User: The target is a bacterial PIN domain-containing protein: MRLVTEVVIDASALLAFLKGEERALNELEEILPKALISSVNFCEVATILGGLGMPKEIIEEVVEETVGKIVSFDDSQALIAADLRHLTKPYGLSLGDRACLALGLTYKLPVYTADKIWKKIDIDIPIELIR
The starting binder is a nanobody, numbered sequentially along its chain: DVQLVESGGGVVQPGGSLRLSCVASGYTARPLSMGWYRQAPGKEREKVAHIKWDGSTTYADSAKGRFTISRDESKNTVYLQMNSLRPEDTAAYYCRALLYGSWQVYWGQGTLVTVSS

The two are predicted to dock like this:
Amino acid sequence: MRLVTEVVIDASALLAFLKGEERALNELEEILPKALISSVNFCEVATILGGLGMPKEIIEEVVEETVGKIVSFDDSQALIAADLRHLTKPYGLSLGDRACLALGLTYKLPVYTADKIWKKIDIDIPIELIR
Amino acid sequence: DVQLVESGGGVVQPGGSLRLSCVASGYTARPLSMGWYRQAPGKEREKVAHIKWDGSTTYADSAKGRFTISRDESKNTVYLQMNSLRPEDTAAYYCRALLYGSWQVYWGQGTLVTVSS
């Protein structure tokens, strides 16, 4: 099912909110309930929170209480992410970063990130930087 | 020193109403989420109502249309308005909060609701 007026966020944007960064609190509060996050980016966030000692059940609740939906990374998205390598390799974007962009392309949604370098990528969806 | 304190429980007749309150002290920011749970004797604790960071709410099927969760951010208080009460609503009602920043879960000590004729 396609979600109208939704956005996509990457791990860096969600982590900025969870860490209490003022710009993320100001910019993301209204959009997070409408945000999709790839399950790959959820894995990245959970890895960091778990490394800080947060129990797994609390990690899951925290993410579910902040974002609108965790979206599974499927084989269609995987092929899109593979195609993105030529555009993203010069900027050092990881598989997880490409999974985020693939989700944005799949649903034709803007992608929010805290990483400035994403603004340099020539891609057919809006990239919004958390300021 | 974070504490959740429930109040407002009591004995009411079927069809009556009660308003439960839960005050969060020792914490001044907005909780990530707050909710009401209940546990009847011999039964497992169950979620009744939930309010998220953005103010959106969800309800157990048994509470929909009869119960309303709301919050007053200026007082760090969440309410449960319970209308059209039934004997099956008899339980201990507990407030639960997940705090932003500390990521800790807190429970209140509970308030008893008895619905009997």
């Amino acid at each position: 099912m396609r979600l109208v007026t939704e956005v996509v966020i990457d791990a860096s944007a969600l982590l900025a909110f969870l860490k209490g960064e003022e710009r993320a609190l100001n910019e993301l509060e209204e959009i997070l309930p409408k945000a999709l996050i790839s399950s790959v980016n959820f894995c990245e966030v959970a890895t960091i929170l778990g490394g800080l000692g947060m129990p797994k059940e609390i990690i899951e609740e925290v993410v579910e209480e902040t974002v609108g939906k965790i979206v599974s990374f499927d084989d269609s998205q995987a092929l899109i992410a593979a195609d993105l390598r030529h555009l993203t390799k010069p900027y050092g974007l990881s598989l997880g970063d490409r999974a985020c962009l693939a989700l944005g392309l799949t649903y034709k949604l803007p992608v929010y990130t805290a990483d400035k370098i994403w603004k340099k990528i020539d891609i057919d969806i809006p990239i919004e930087l958390i300021r | 020193d974070v504490q959740l304190v429930e109040s407002g429980g009591g004995v009411v007749q079927p069809g009556g109403s009660l308003r439960l309150s839960c005050v969060a002290s020792g914490y001044t920011a907005r909780p990530l989420s707050m909710g009401w749970y209940r546990q009847a004797p011999g039964k497992e604790r169950e979620k009744v109502a939930h309010i998220k960071w953005d103010g959106s709410t969800t309800y157990a099927d048994s509470a929909k249309g009869r119960f309303t969760i709301s919050r007053d951010e200026s007082k760090n208080t969440v309410y449960l308005q319970m209308n059209s009460l039934r004997p099956e609503d008899t339980a201990a009602y507990y407030c639960r909060a997940l705090l932003y920043g500390s990521w800790q879960v807190y429970w209140g000590q509970g308030t008893l609701v008895t619905v009997s004729s």
Where does it sit?

Expert: On a mostly helical patch, where the target's hydrophobic F17, L18, L25, M54 and V62 lie beside its acidic E29, E61 and E65. Every structure and outcome here is computed, not measured. Each mutant is compared with the working design, the best so far.

User: True or false: S33A, W103Y and V105M together would boost predicted affinity.

Expert: False; predicted affinity falls steeply. In the starting binder, CDR1's S33 rests against target E65, while in CDR3, W103 covers target L18, M54 and V62, and V105 grazes target I58. The mutant has no reliable pose, so the cause is unclear.

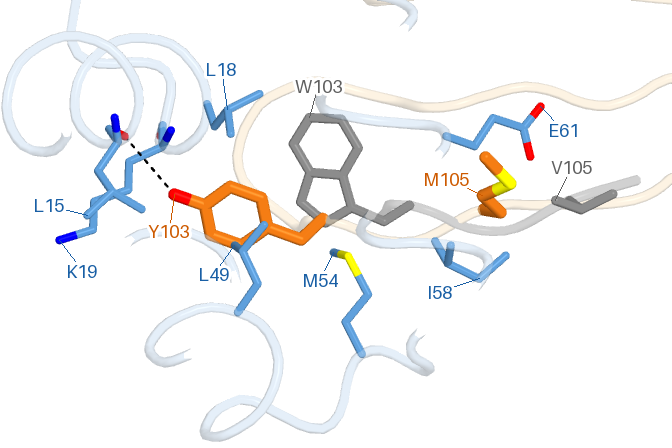
W103Y and V105M near target L18, M54 and I58, with old side chains gray, new ones orange and target residues blue. Throughout, dashed lines are the polar contacts of just the one model drawn; the text counts only contacts that most of the models share.

User: Were the binder to carry D54G, R96L and Y100F, how would it fare?

Expert: Likely far worse. In CDR2, glycine gives up D54's contact with target P33. In CDR3, leucine cannot keep R96's salt bridge to target E61, and F100 still lies on target F17 and L25 but loses tyrosine's backbone hydrogen bonds to F17 and G20. The pose shifts and binder K47 pairs with E61 instead, apparently without compensating.

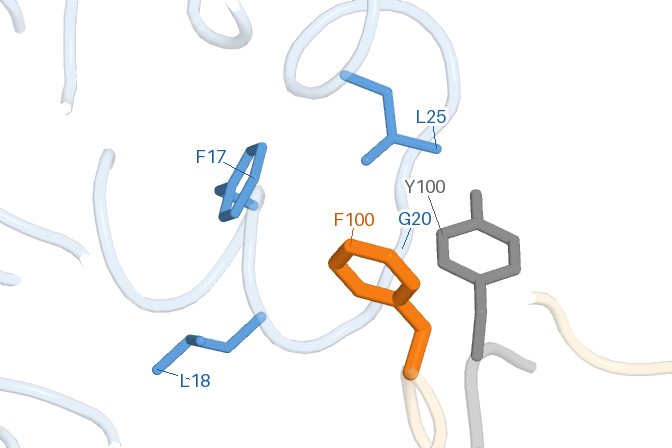
Y100F beside target F17, L18, G20 and L25, with the old binder overlaid on the new pose.

User: Rate K52D, D54K and Y100R together: helps, hurts, or neutral?

Expert: Hurts, the predictions say. Binder K52, in CDR2, hydrogen-bonds to target E64's backbone and leans on E65; aspartate puts a like charge beside E65. K54 reaches the backbone of target E64 and V67, and R100 trades aromatic packing for a salt bridge to target E29. Repulsion and lost packing may outweigh those gains.

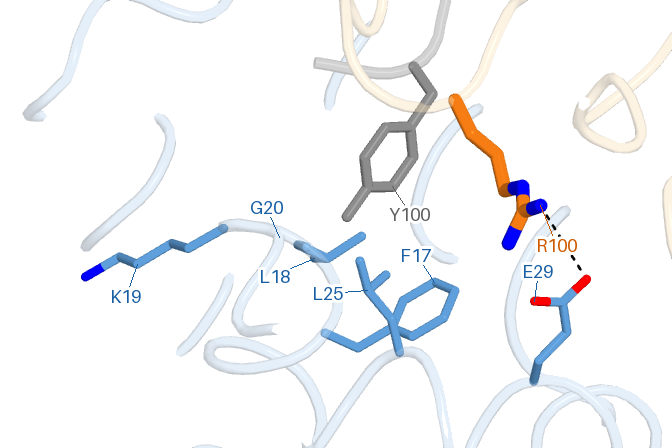
Y100R near target F17, L25 and E29.

User: Summarise the binding consequence of K52H, D54E and L98Q.

Expert: Greatly reduced predicted binding. The swaps alter the binder's contacts with target E64, E65 and P33, and make CDR3's L98, which lies against target E61, polar. No dependable pose emerges to show which matters.

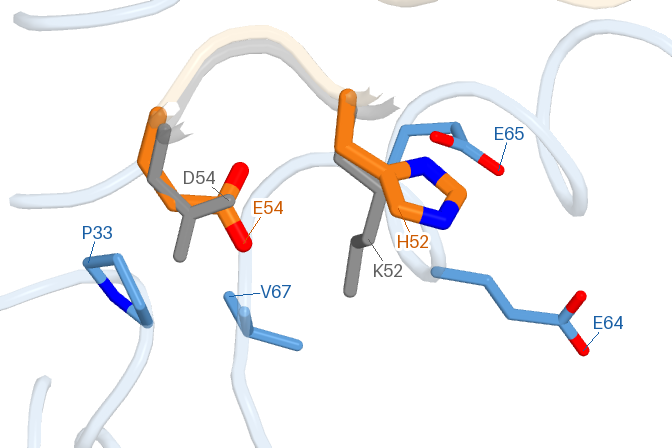
K52H and D54E near target P33, E64 and E65, with the mutant overlaid on the earlier pose.

User: Is binding preserved with R30W, S33L and Y100K?

Expert: No, it is predicted to drop sharply. CDR1's R30 pairs with target E29, whereas tryptophan finds no stable partner. L33 still meets target E65, but binder H50 loses its hydrogen bond there. K100 reaches target F17 and L25 without tyrosine's backbone bonds. These polar losses may add up.

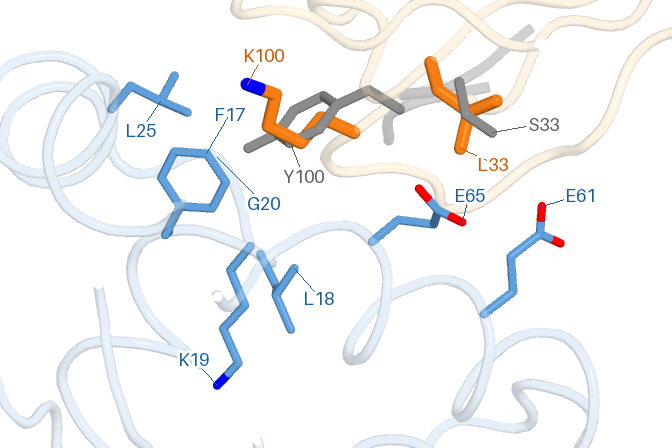
Y100K and S33L near target F17, L25 and E65.

User: So if I introduce W103I alone, does binding go down?

Expert: Yes, predicted binding drops a long way. Isoleucine keeps target L18 and M54 and adds L49, but leaves V62. Binder L32 and S33 also come away from target E65, suggesting that simply staying hydrophobic does not preserve the fit.

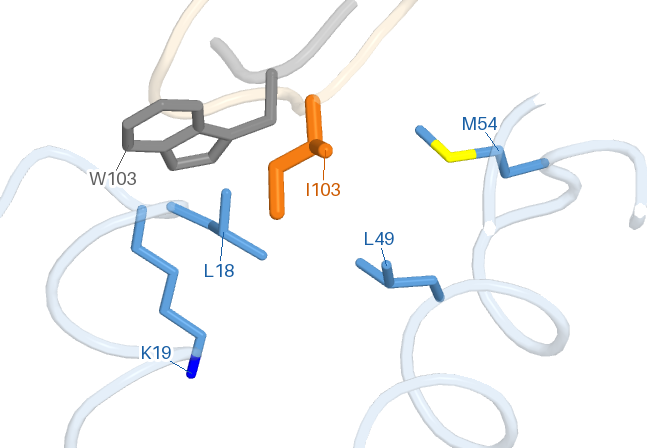
W103I beside target L18, L49 and M54, with the old binder overlaid on the new pose.

User: True or false: K52Y would boost predicted affinity.

Expert: False; predicted affinity is much lower. Tyrosine still leans on target E65, but the bond to E64's backbone goes, as does binder H50's bond to E65. A bulky, uncharged ring may fit this acidic spot poorly.

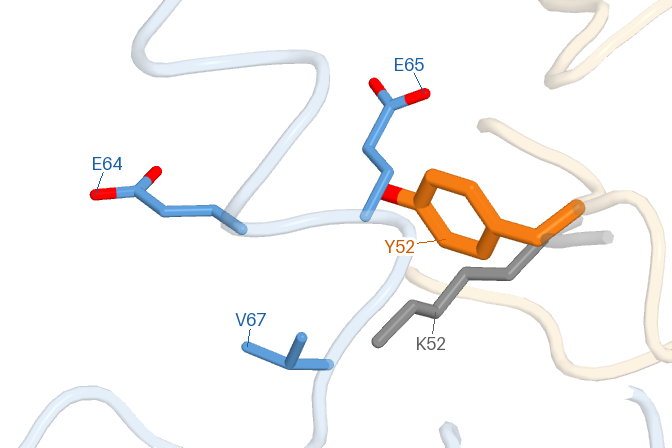
K52Y near target E64, E65 and V67.

User: How would a binder carrying W103F fare?

Expert: Likely worse. Phenylalanine touches target L18, K19, L49, L52 and M54, but leaves V62, and binder L32 slips off target E65 and T66. As with isoleucine, new local contacts come with a rearrangement that may cost more than they return.

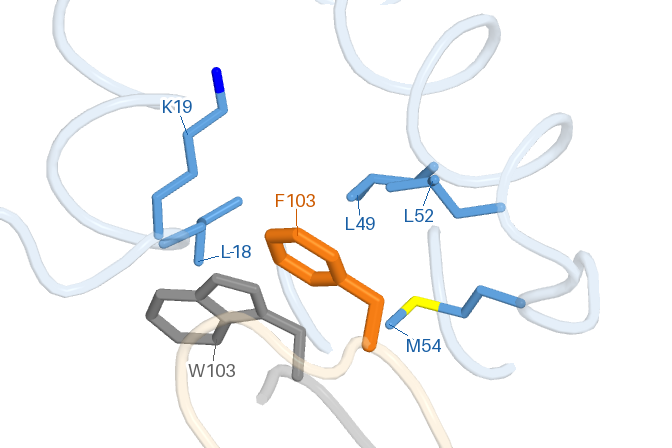
W103F among target L18, K19, L49, L52 and M54, with the old binder overlaid on the new pose.

User: Rate L32F, K52S and Y100R together.

Expert: Neutral, by prediction. In CDR1, F32 keeps leucine's contacts with target V62 and E65, while binder W53 takes over T66. S52 hydrogen-bonds to target E65, and R100 keeps the backbone bond to target F17 but loses the ring's packing. Gains and losses may cancel, and the starting binder remains the working design.

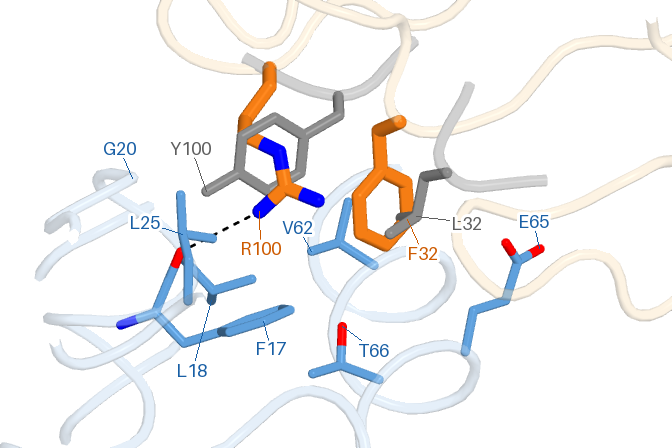
Y100R and L32F near target F17, L25, V62 and E65.

User: Summarise the consequence of L98M.

Expert: Sharply reduced binding is predicted. Binder L98 sits against target E61, and with methionine the complex has no convincing pose. A longer, more flexible chain may suit this spot badly, though no contacts confirm that.

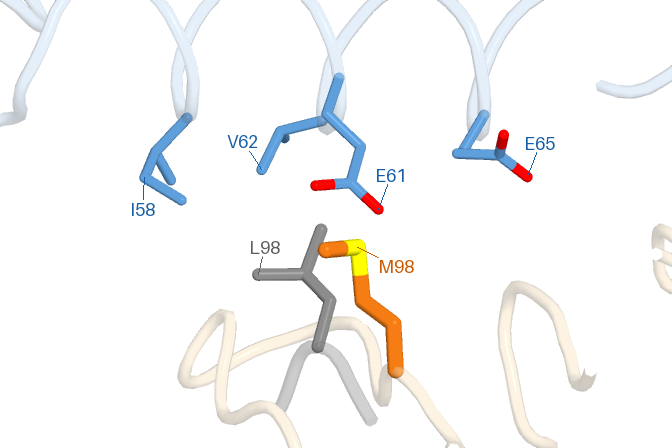
L98M near target I58, E61, V62 and E65.

User: Is binding preserved with R96K?

Expert: No, it is predicted to be reduced. Lysine keeps the salt bridge to target E61, while binder L32 loses target T66. Charge alone seems insufficient; arginine's reach and broad hydrogen-bonding head may hold the geometry better.

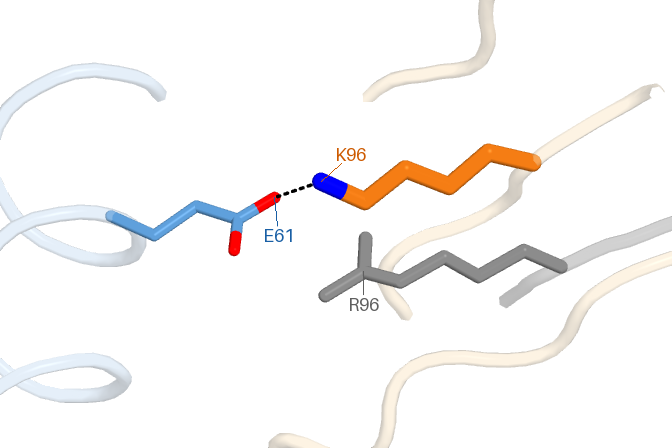
R96K beside target E61.

User: If I introduce L32K, D54A and L98V, does binding go down?

Expert: Yes, steeply in the predictions. The swaps put a charge where the binder meets target V62 and shorten the side chains facing target P33 and E61. Any of these could cost packing, but the pose is too uncertain to tell.

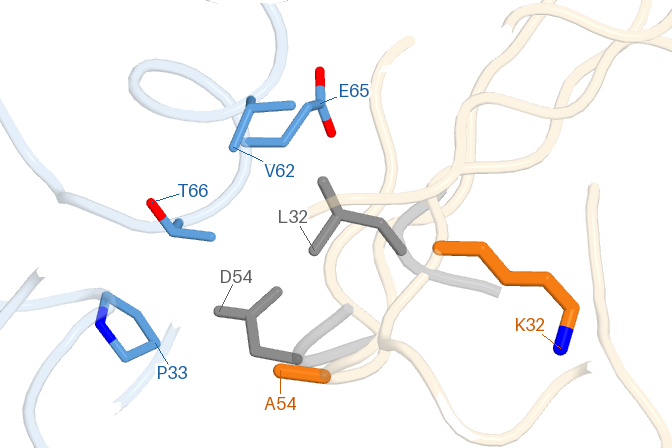
L32K and D54A near target P33, V62, E65 and T66, with the mutant overlaid on the earlier pose.

User: True or false: Y100G would boost predicted affinity.

Expert: False; predicted affinity falls greatly, and no clear pose remains. Glycine removes the ring that covers target F17 and L25, along with its hydroxyl, and probably loosens CDR3.

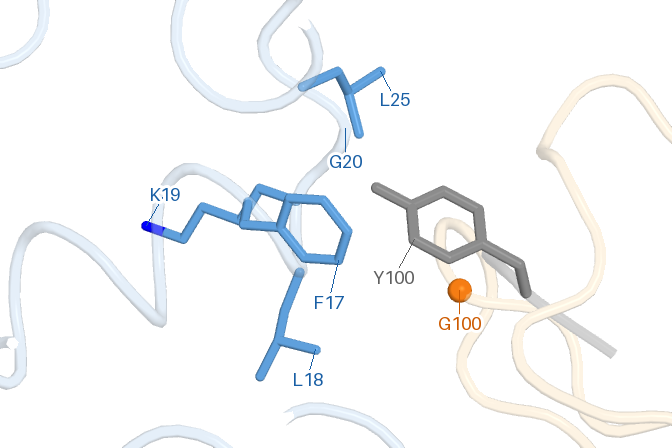
Y100G near target F17, L18, G20 and L25.

User: Were the binder to carry L32F alone, how would it fare?

Expert: Likely better. Phenylalanine keeps target V62 and E65 while releasing T66, and binder V105 settles against target I58. The broad ring may cover this surface better, even though binder R30's salt bridge and K52's backbone bond disappear. This becomes the working design.

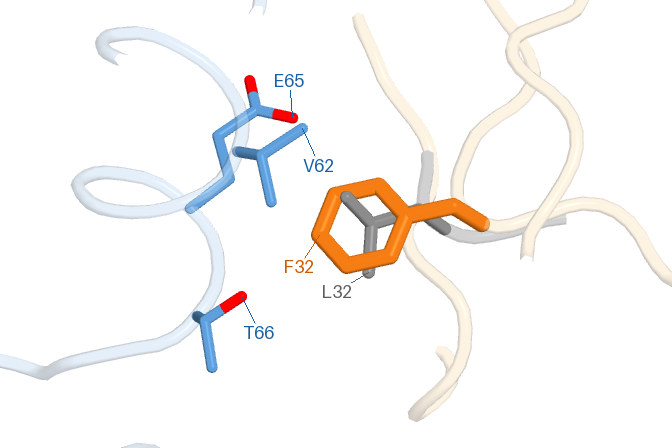
L32F near target V62, E65 and T66.

User: Rate T58V, L98I and W103S on that background.

Expert: Helps, according to the predictions. In CDR2, position 58 only brushes target E65 either way. I98 sits against target V62, which L98 only grazed. S103 hydrogen-bonds to target L52's backbone and touches L52 and M54. Binder F32 gains target L18, previously covered by tryptophan, while Y100 loses its backbone bonds. A smaller residue at 103 may let its neighbours settle closer, but no swap can be credited alone. All three join the working design.

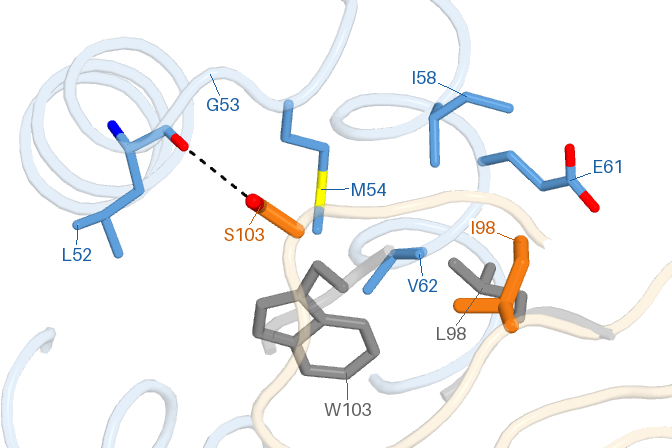
W103S and L98I near target L52, M54 and V62, with the old binder overlaid on the new pose.

User: Summarise the consequence of W53I, D54F and R96P.

Expert: Much weaker predicted binding, with no trustworthy pose. CDR2's W53 spans target F17, E29, L32, P33 and T66, an area isoleucine is unlikely to cover, while D54 only skims P33. Proline cannot pair with target E61 and may distort CDR3. Their separate effects are unknown.

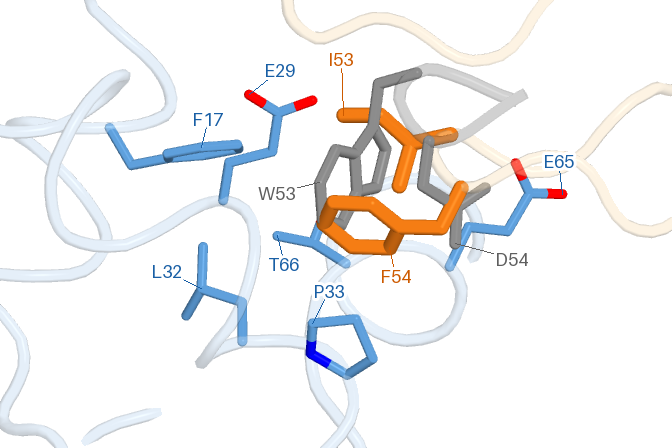
W53I and D54F near target F17, E29, L32, P33 and T66.

User: Is binding preserved with R96K, I98L and G101N?

Expert: No, predicted binding is greatly reduced. In the working design, R96 pairs with target E61, I98 meets target V62, and G101 forms a backbone-to-backbone hydrogen bond with target L18. Asparagine might disturb that close approach, and R96K was unfavourable earlier, but without a credible pose the cause stays open.

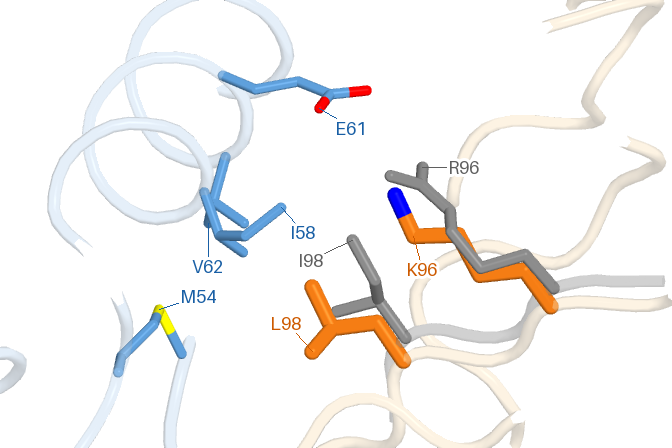
I98L and R96K near target I58, E61 and V62.

User: Which design comes out best, and what does this target want?

Expert: The best carries L32F, T58V, L98I and W103S, and is predicted to bind better than the start, with a confidently modelled interface: DVQLVESGGGVVQPGGSLRLSCVASGYTARPFSMGWYRQAPGKEREKVAHIKWDGSTVYADSAKGRFTISRDESKNTVYLQMNSLRPEDTAAYYCRAILYGSSQVYWGQGTLVTVSS

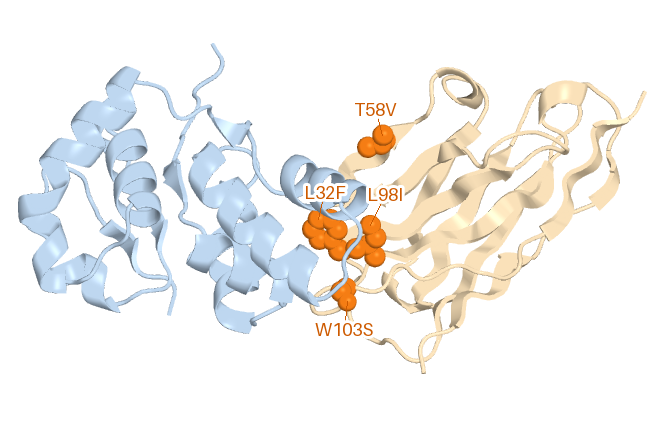
The final complex, with the target pale blue, the binder pale orange and changed side chains as orange spheres.

The predictions favor an aromatic core: binder F32 on target L18, V62 and E65, W53 across target F17 through T66, and Y100 on target F17, L18 and L25. Binder I98 and V105 add compact hydrophobic contacts with target V62 and I58, while G101 and S103 bond to the target's backbone. Serine at 103 is supported only alongside its companion swaps.

The acidic residues appear to want complementary partners: binder R96 for target E61, H50 and K52 for target E65, and R30, whose salt bridge is back in this design, for target E29.

The predictions argue against tyrosine at binder position 52, lysine at 96, methionine at 98, glycine at 100, and isoleucine or phenylalanine at 103, each unfavourable alone in the starting binder. An acidic side chain beside target E65 also looks unwise, though that evidence comes from a combined mutant.